A phenylalanine stands in a loop of the target, a lipoprotein from Parapedobacter, with a tyrosine and a histidine just before it in the chain. These rings and a neighboring proline-alanine loop form the site for an 88-residue helical minibinder. All structures and binding changes here are predictions from a computational model, and none has been observed experimentally.

Target sequence: MKHQSLVITFFIFTSTALILGCKKNDDLQALTGTIVDTGSPALDGCGWLFQVDDTFYYPVNLNEQFQKNGITVSITFKTLNGEHYCFAPSGTPGHPKIQLRSITLK

Starting binder sequence: PPNEGLSPEERAQREEELREEMKRLLREIMPPPESSEEFRELLKMQRELIRLLREQAKDDEEMQRMVAQFVLALQEINDEISERLAAQ

Predicted starting complex, target first:
Amino acid sequence: MKHQSLVITFFIFTSTALILGCKKNDDLQALTGTIVDTGSPALDGCGWLFQVDDTFYYPVNLNEQFQKNGITVSITFKTLNGEHYCFAPSGTPGHPKIQLRSITLK
Amino acid sequence: PPNEGLSPEERAQREEELREEMKRLLREIMPPPESSEEFRELLKMQRELIRLLREQAKDDEEMQRMVAQFVLALQEINDEISERLAAQ
């Protein structure tokens, strides 16, 4: 009767510590996709986007070395609030903004 | 380039200063939308204005560069608006 209360108390305490250590995975979003040059805003483009299937993301910090149309990259990233709107002729919807944490050529 | 001897860095700084001034004026004269519906209407008006400005800038390289800075200024303001509305 005996060890049950102590074990339960110890389990709850250790579980709380583990939960605190495991909460930090927001930066673990990872995707593989294609860098796309949609053209300059001055020329009806949306700049550099990251495409996964039919979804386009706007990376706010794409390094120049990865600004090559059609390359496949693997990224880790954090999603930012709001969307980026451009003035492409076809009424393009806003693109989710992302902050890159890492990017590697695949 | 025959641009009065401006270096690429000096040109970029001038353009940034122009863009910051454009943003200041736009925030002053353009009331911020309070809803997503108002924002979509604002985007439609901005698109029409940009189209007209590009037509006027046809064959005028200096005006084309000014329109480019205006578009960038609008995008930065719209990003701020979108962020604010998303936080509601």
């Amino acid at each position: 009767m005996k060890h049950q209360s102590l074990v339960i108390t110890f389990f709850i305490f250790t579980s709380t510590a583990l939960i605190l250590g495991c909460k930090k995975n927001d930066d673990l979003q990872a995707l593989t996709g294609t860098i796309v040059d949609t053209g300059s805003p001055a020329l009806d483009g949306c700049g550099w986007l990251f495409q996964v299937d039919d979804t386009f993301y706007y990376p706010v910090n794409l390094n120049e070395q990865f600004q090559k149309n059609g390359i496949t990259v693997s990224i880790t990233f954090k999603t930012l609030n709001g969307e980026h709107y451009c003035f492409a002729p076809s009424g393009t919807p806003g693109h989710p903004k992302i902050q890159l944490r890492s990017i590697t050529l695949k | 380039p025959p641009n009065e001897g401006l270096s690429p860095e000096e040109r970029a700084q001038r353009e940034e200063e122009l863009r910051e001034e454009m943003k200041r004026l736009l925030r002053e004269i353009m009331p911020p939308p309070e809803s997503s519906e108002e924002f979509r209407e604002l985007l439609k008006m901005q698109r029409e204005l940009i189209r007209l400005l590009r037509e006027q800038a046809k064959d005028d390289e200096e005006m084309q560069r000014m329109v480019a800075q205006f578009v960038l200024a609008l995008q930065e303001i719209n990003d701020e608006i979108s962020e604010r509305l998303a936080a509601q």

The phenylalanine is the target's F87. At the start it is surrounded by Q46, R47 and I50 from the binder's second helix and V71, L74 and Q75 from its third. The binder's F39 and L43 lie against the target's Y85, while the binder's R54 reaches the target's P41, A42 and D44. Every mutation is made in the binder, and each variant is compared with the parent, the best design so far.

S82A is computed to be unfavorable. In the third helix, S82 hydrogen-bonds to the backbone of the target's E83 and rests against Y85. Alanine lacks the hydroxyl for that bond, which may be why the variant has no reliable placement on the target. Serine stays.

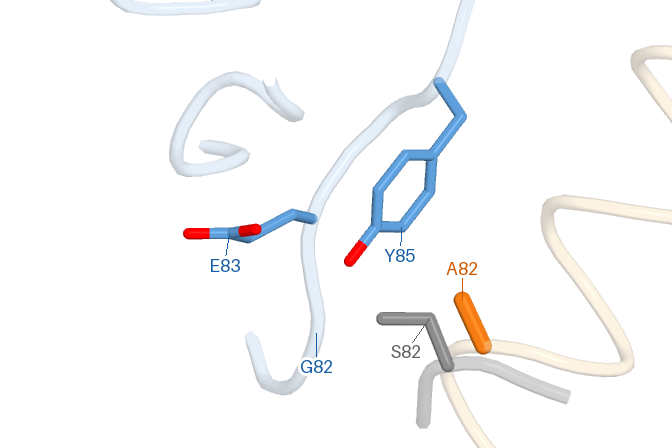
S82A beside the target's G82, E83 and Y85, with the old side chain in gray, the new one in orange and target residues in blue. In every panel, a dashed line is a polar contact in that particular model; a bond that most other predictions lack is treated as absent in the text.

R40H gives a predicted gain and becomes the parent. The arginine, in the second helix, makes no lasting contact with the target, whereas histidine settles against the target's Y85. A compact ring plausibly fits beside the tyrosine better than a long, flexible chain does. The binder's R54 meanwhile loses some close contact with the target's D44.

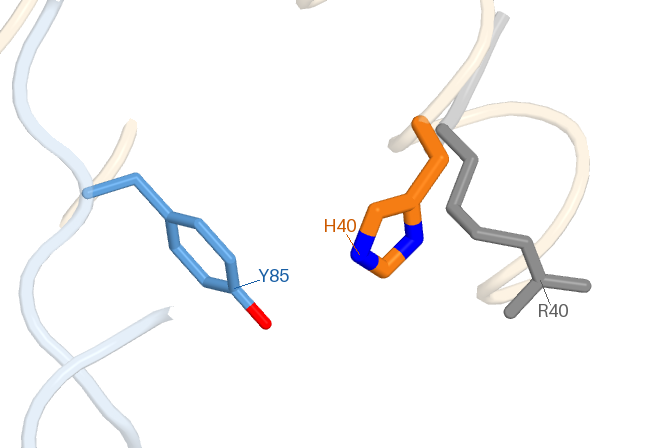
R40H next to the target's Y85.

At the same position, H40F is expected to help and is carried forward. Both rings touch the target's Y85, and the more hydrophobic one may cover it better in this parent, though the contacts alone do not settle that. Elsewhere, the binder's R47 trades a backbone hydrogen bond with the target's C86 for one with P89 and reaches G91, while the binder's L74 leaves the target's F87.

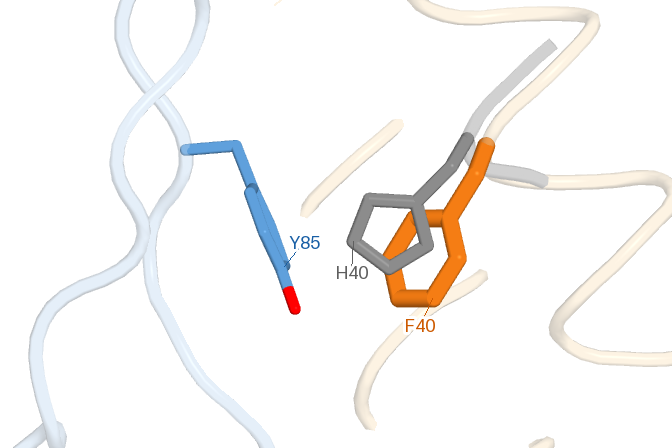
H40F alongside the target's Y85.

A68N brings a predicted loss, so the parent is unchanged. In the third helix, alanine only grazes the target's A42, and asparagine makes fuller contact. The binder's R47 shifts from the target's P89 and G91 back to C86, and the binder's L74 and S82 regain the target's F87 and Y85, respectively. This mixture offers no clear explanation for the result.

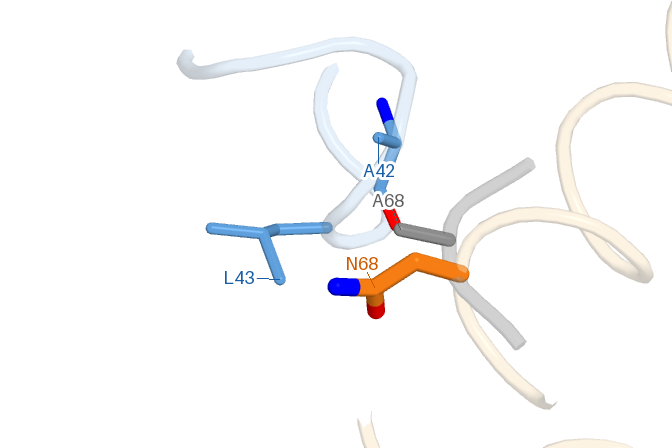
A68N near the target's A42 and L43.

D79E is computed to be strongly unfavorable and is dropped. The aspartate, in the third helix, hydrogen-bonds to the target's H84 and sits close against it. Glutamate keeps the charge but adds a methylene, and the complex can no longer be modelled with confidence. The histidine seems to need a carboxylate at the shorter reach.

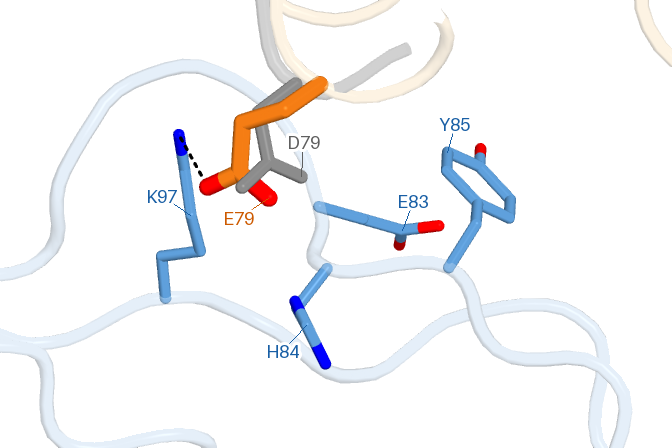
D79E with the target's E83, H84, Y85 and K97.

With R47V comes a large predicted loss. From the second helix, R47 lies along the target's F87, G91 and T92 and hydrogen-bonds to the backbone of A88, P89 and G91. Arginine suits such a loop, offering a hydrocarbon stem to the ring and a tip that donates to backbone carbonyls. Valine has neither the length nor the donors, and no dependable binding mode emerges. Arginine is retained.

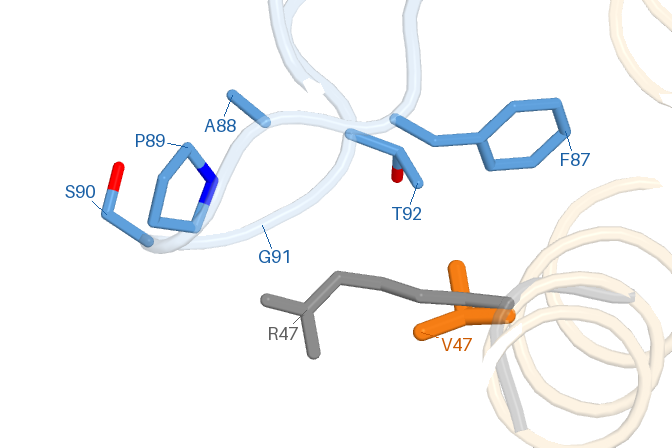
R47V, laid onto the parent's pose, with the target's F87, A88, P89, S90, G91 and T92.

L72A is expected to hurt and is set aside. The leucine, in the third helix, covers the target's P41 and A42, and alanine holds on to neither, probably leaving this nonpolar patch more exposed. The binder's R47 also exchanges its bonds to the target's A88 and P89 for one to C86, and the binder's L74 returns to the target's F87.

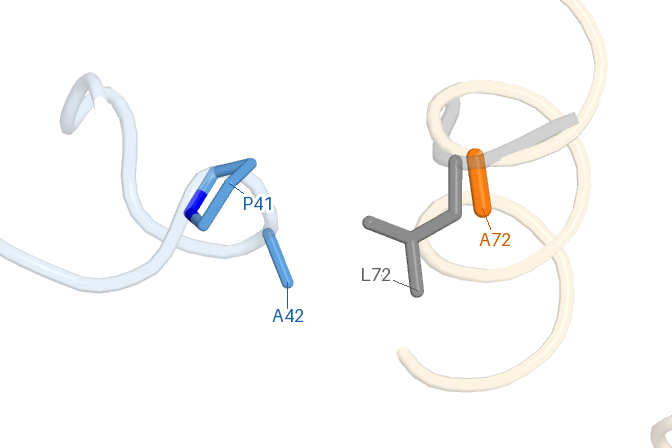
L72A opposite the target's P41 and A42.

Together, F39L and L72V are computed to be very unfavorable, and neither is kept. In the parent, F39 meets the target's Y85 and L72 meets P41 and A42. Both replacements remain hydrophobic but are smaller, and the variant's position on the target becomes uncertain. Thinner coverage of both patches is a plausible cause, but this variant cannot apportion the blame.

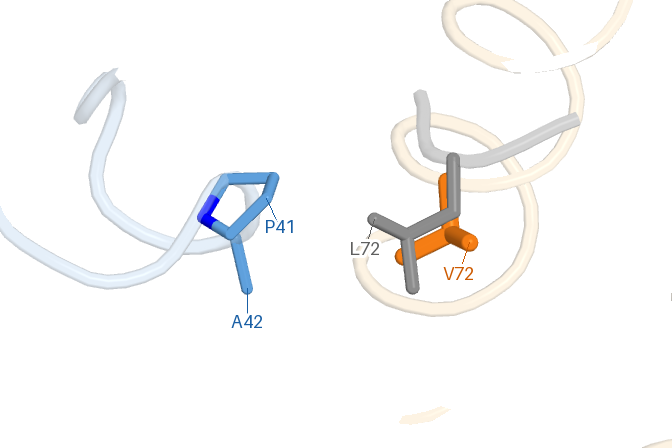
L72V with the target's P41 and A42.

Combining A68N with Q75L yields a predicted gain, and both enter the parent. N68 again leans on the target's A42. In the third helix, Q75 touches only the target's F87 in the outgoing parent, while leucine spans P41, C86 and F87, a nonpolar cluster that should suit it better than it suits an amide. Since A68N alone is unfavorable on that same parent, Q75L is the likely source of the gain, although the two may cooperate. The binder's R47 picks up the target's C86 backbone and lets go of G91, and the binder's L74 rejoins the target's F87.

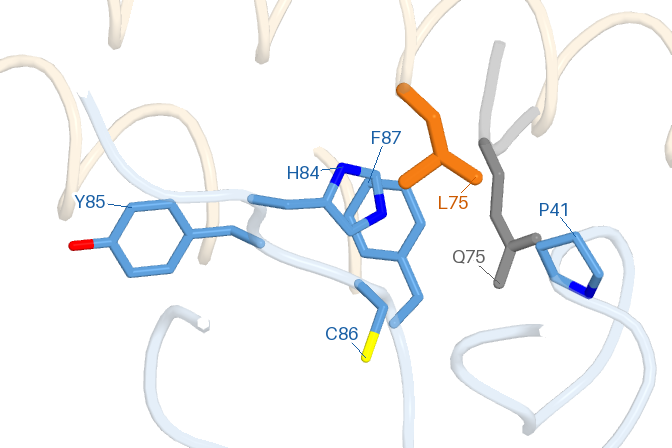
Q75L among the target's P41, H84, Y85, C86 and F87.

A87F is expected to hurt badly and is discarded. The binder's A87, at the end of the third helix, has no persistent partner on the target. The new ring merely brushes the target's N81, yet the binder shifts and its R47 loses the bond to the target's C86 backbone. Bulk at this edge appears to disturb the fit while adding little contact.

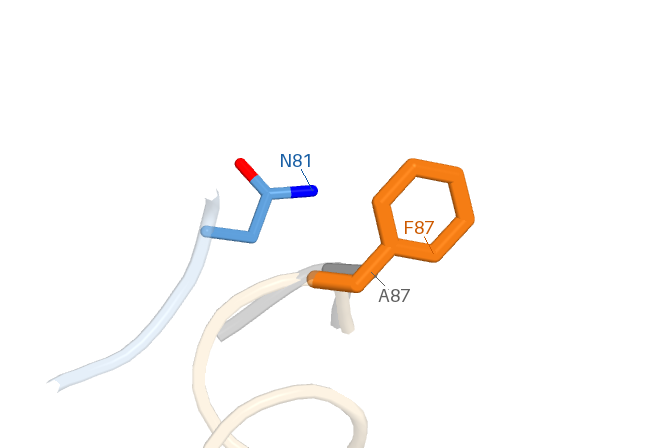
The binder's A87F near the target's N81.

The variant carrying F40I, R47N, R54H and L74F shows a large predicted loss, so the parent stands. The mutations remove the ring beside the target's Y85, shorten the arginine bonded to the C86 and A88 backbone, and enlarge a neighbor of the target's F87. They also replace R54, which bonds to the backbone of the target's A42 and L43 and forms a salt bridge with D44. No credible complex results. Losing R47 fits the earlier valine result, but no single mutation can be held responsible.

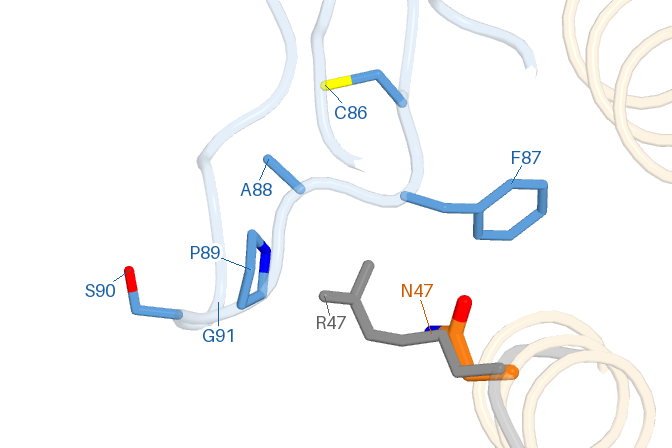
R47N, overlaid on the parent's pose, with the target's C86, F87, A88, P89, S90 and G91.

V71M with D79W is computed to be highly unfavorable, and both are left behind. V71 nestles against the target's A42 and F87, and D79 bonds to H84. With larger side chains at both positions, the model finds no convincing arrangement. Tryptophan removes the carboxylate that even glutamate could not stand in for, though methionine may also crowd the interface.

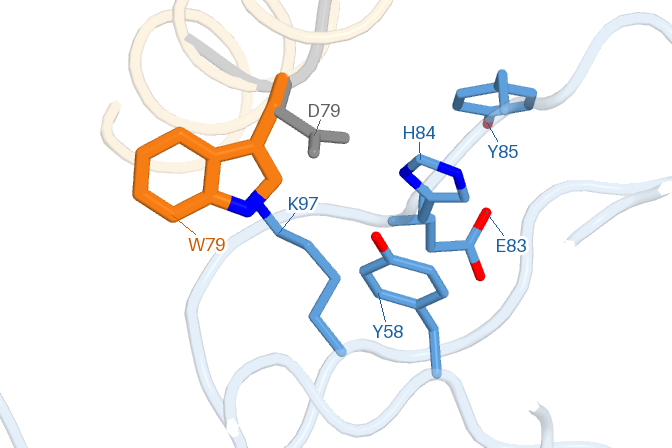
D79W, placed on the parent's pose, with the target's Y58, E83, H84, Y85 and K97.

For L75E, the predicted loss is large. Glutamate puts a charge where leucine meets the target's P41, C86 and F87, and the binder no longer docks reliably. Burying a carboxylate among nonpolar groups is costly, the likely reason that leucine fares so much better. L75 remains.

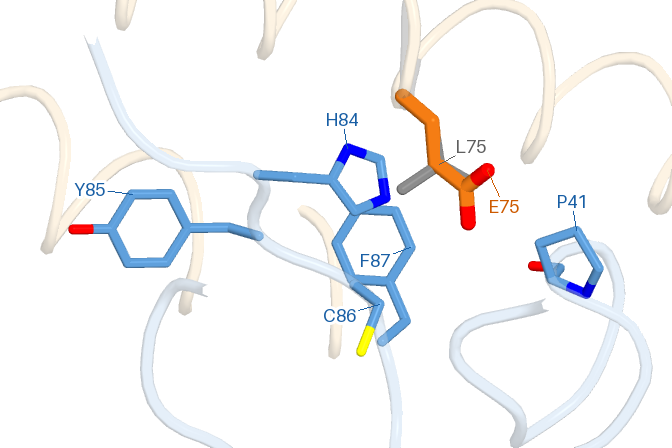
L75E, superimposed on the parent's pose, amid the target's P41, H84, Y85, C86 and F87.

F39R is expected to hurt severely and is not adopted. Phenylalanine offers the target's Y85 a flat, nonpolar face, and with arginine there is no trustworthy pose. Arginine can stack on tyrosine in other settings, but this spot seems to prefer the uncharged ring.

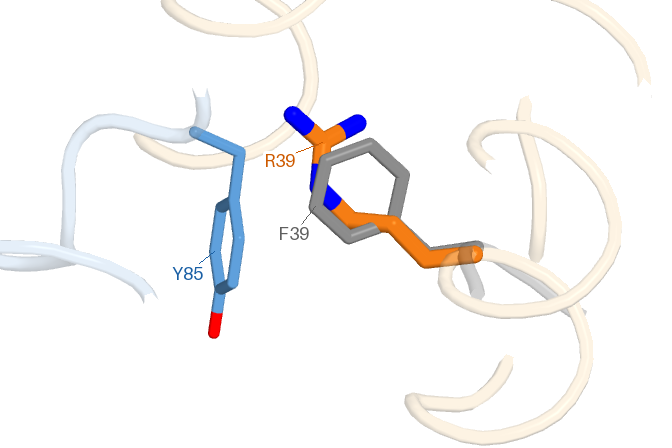
F39R, laid over the parent's pose, beside the target's Y85.

The pair L72P and L75F is computed to be strongly unfavorable, leaving the parent as it is. Between them, the leucines cover the target's P41, A42, C86 and F87, and without them the binder's placement is unresolved. Proline may distort the third helix, and phenylalanine may be too bulky for the space at position 75. Either could account for the result.

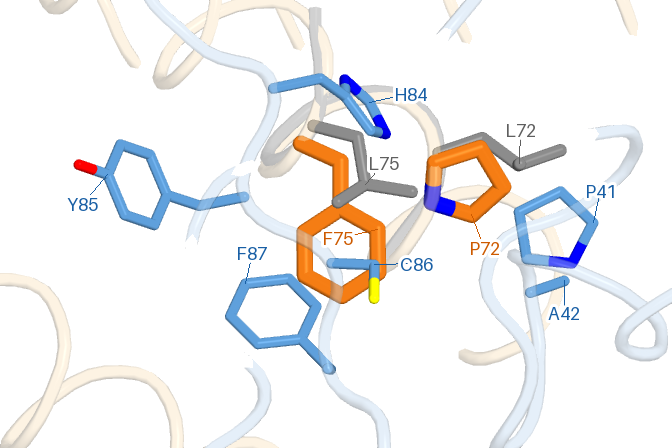
L75F and L72P, overlaid on the parent's pose, with the target's P41, A42, H84, Y85, C86 and F87.

P1S, F40H, E62D and L74A together produce a predicted gain, and all pass into the parent. Position 1, at the amino terminus, and position 62, in the third helix, make no steady contact with the target before or after. H40 keeps a ring against the target's Y85 and now hydrogen-bonds to it as well, while A74 still touches the target's F87 with less bulk. The new bond may contribute, but phenylalanine is preferred to histidine in the earlier single comparison, and nothing here isolates one mutation.

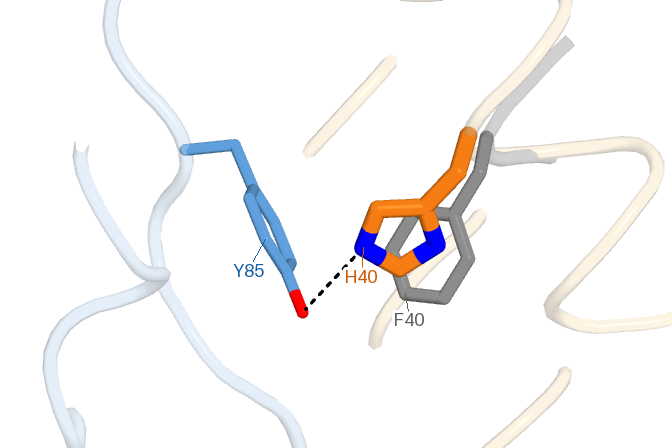
F40H beside the target's Y85.

On its own, L72V gives a predicted loss, and leucine stays. Valine keeps contact with the target's A42 but falls short of P41. The binder's R54 gains a salt bridge with the target's D44, while the binder's D79 loses some contact with the target's H84. As with alanine, the shorter side chain seems unable to cover the whole patch.

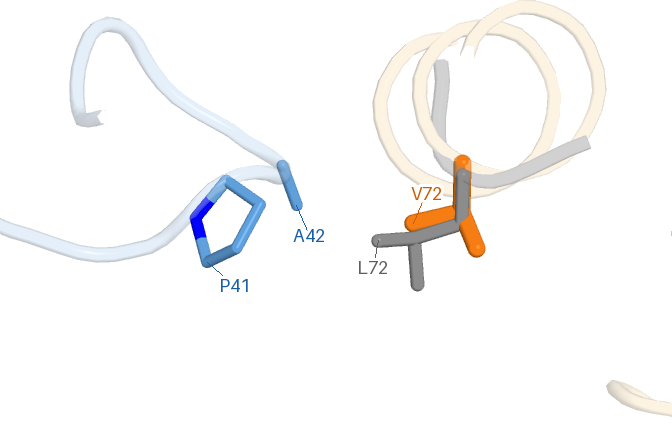
L72V facing the target's P41 and A42.

The best design overall is the parent formed by P1S, F40H, E62D and L74A. Relative to the start it carries P1S, R40H, E62D, A68N, L74A and Q75L, with a large predicted gain in binding and a confidently modelled interface.

Final binder sequence: SPNEGLSPEERAQREEELREEMKRLLREIMPPPESSEEFHELLKMQRELIRLLREQAKDDEDMQRMVNQFVLAALEINDEISERLAAQ

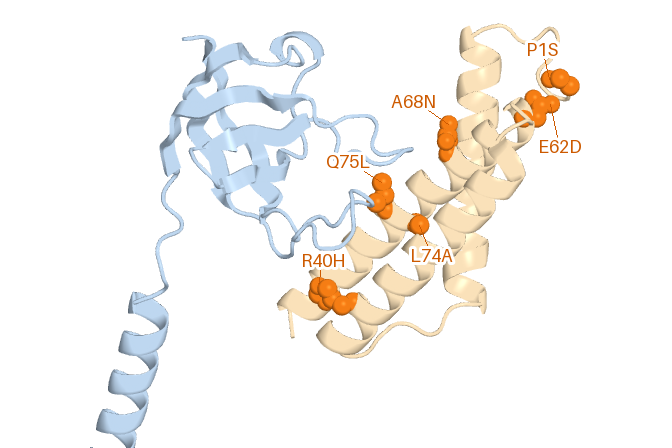
The whole final complex, with the target in pale blue, the binder in pale orange and the side chains that differ from the start as orange spheres.

The predictions favor a binder that encloses the target's F87 and covers the adjoining P41 and A42 with well-fitted nonpolar side chains. The binder's Q46, R47, I50, V71, A74 and L75 surround the ring, with leucine the preferred residue at 75 and at neighboring 72. For the target's Y85, they favor phenylalanine at binder position 39 and a ring at 40, either histidine or phenylalanine, alongside the binder's L43.

Around this core, the favored polar contacts are arginine at 47 for the backbone of the target's C86 and A88, aspartate at 79 for H84, and serine at 82 for the E83 backbone. The binder's R54 also bonds to the target's A42 backbone, though it is never tested alone. The predictions argue against charge at binder positions 39 and 75, shorter side chains at 47 and 72, a longer one at 79, loss of the hydroxyl at 82, and a bulky ring at 87.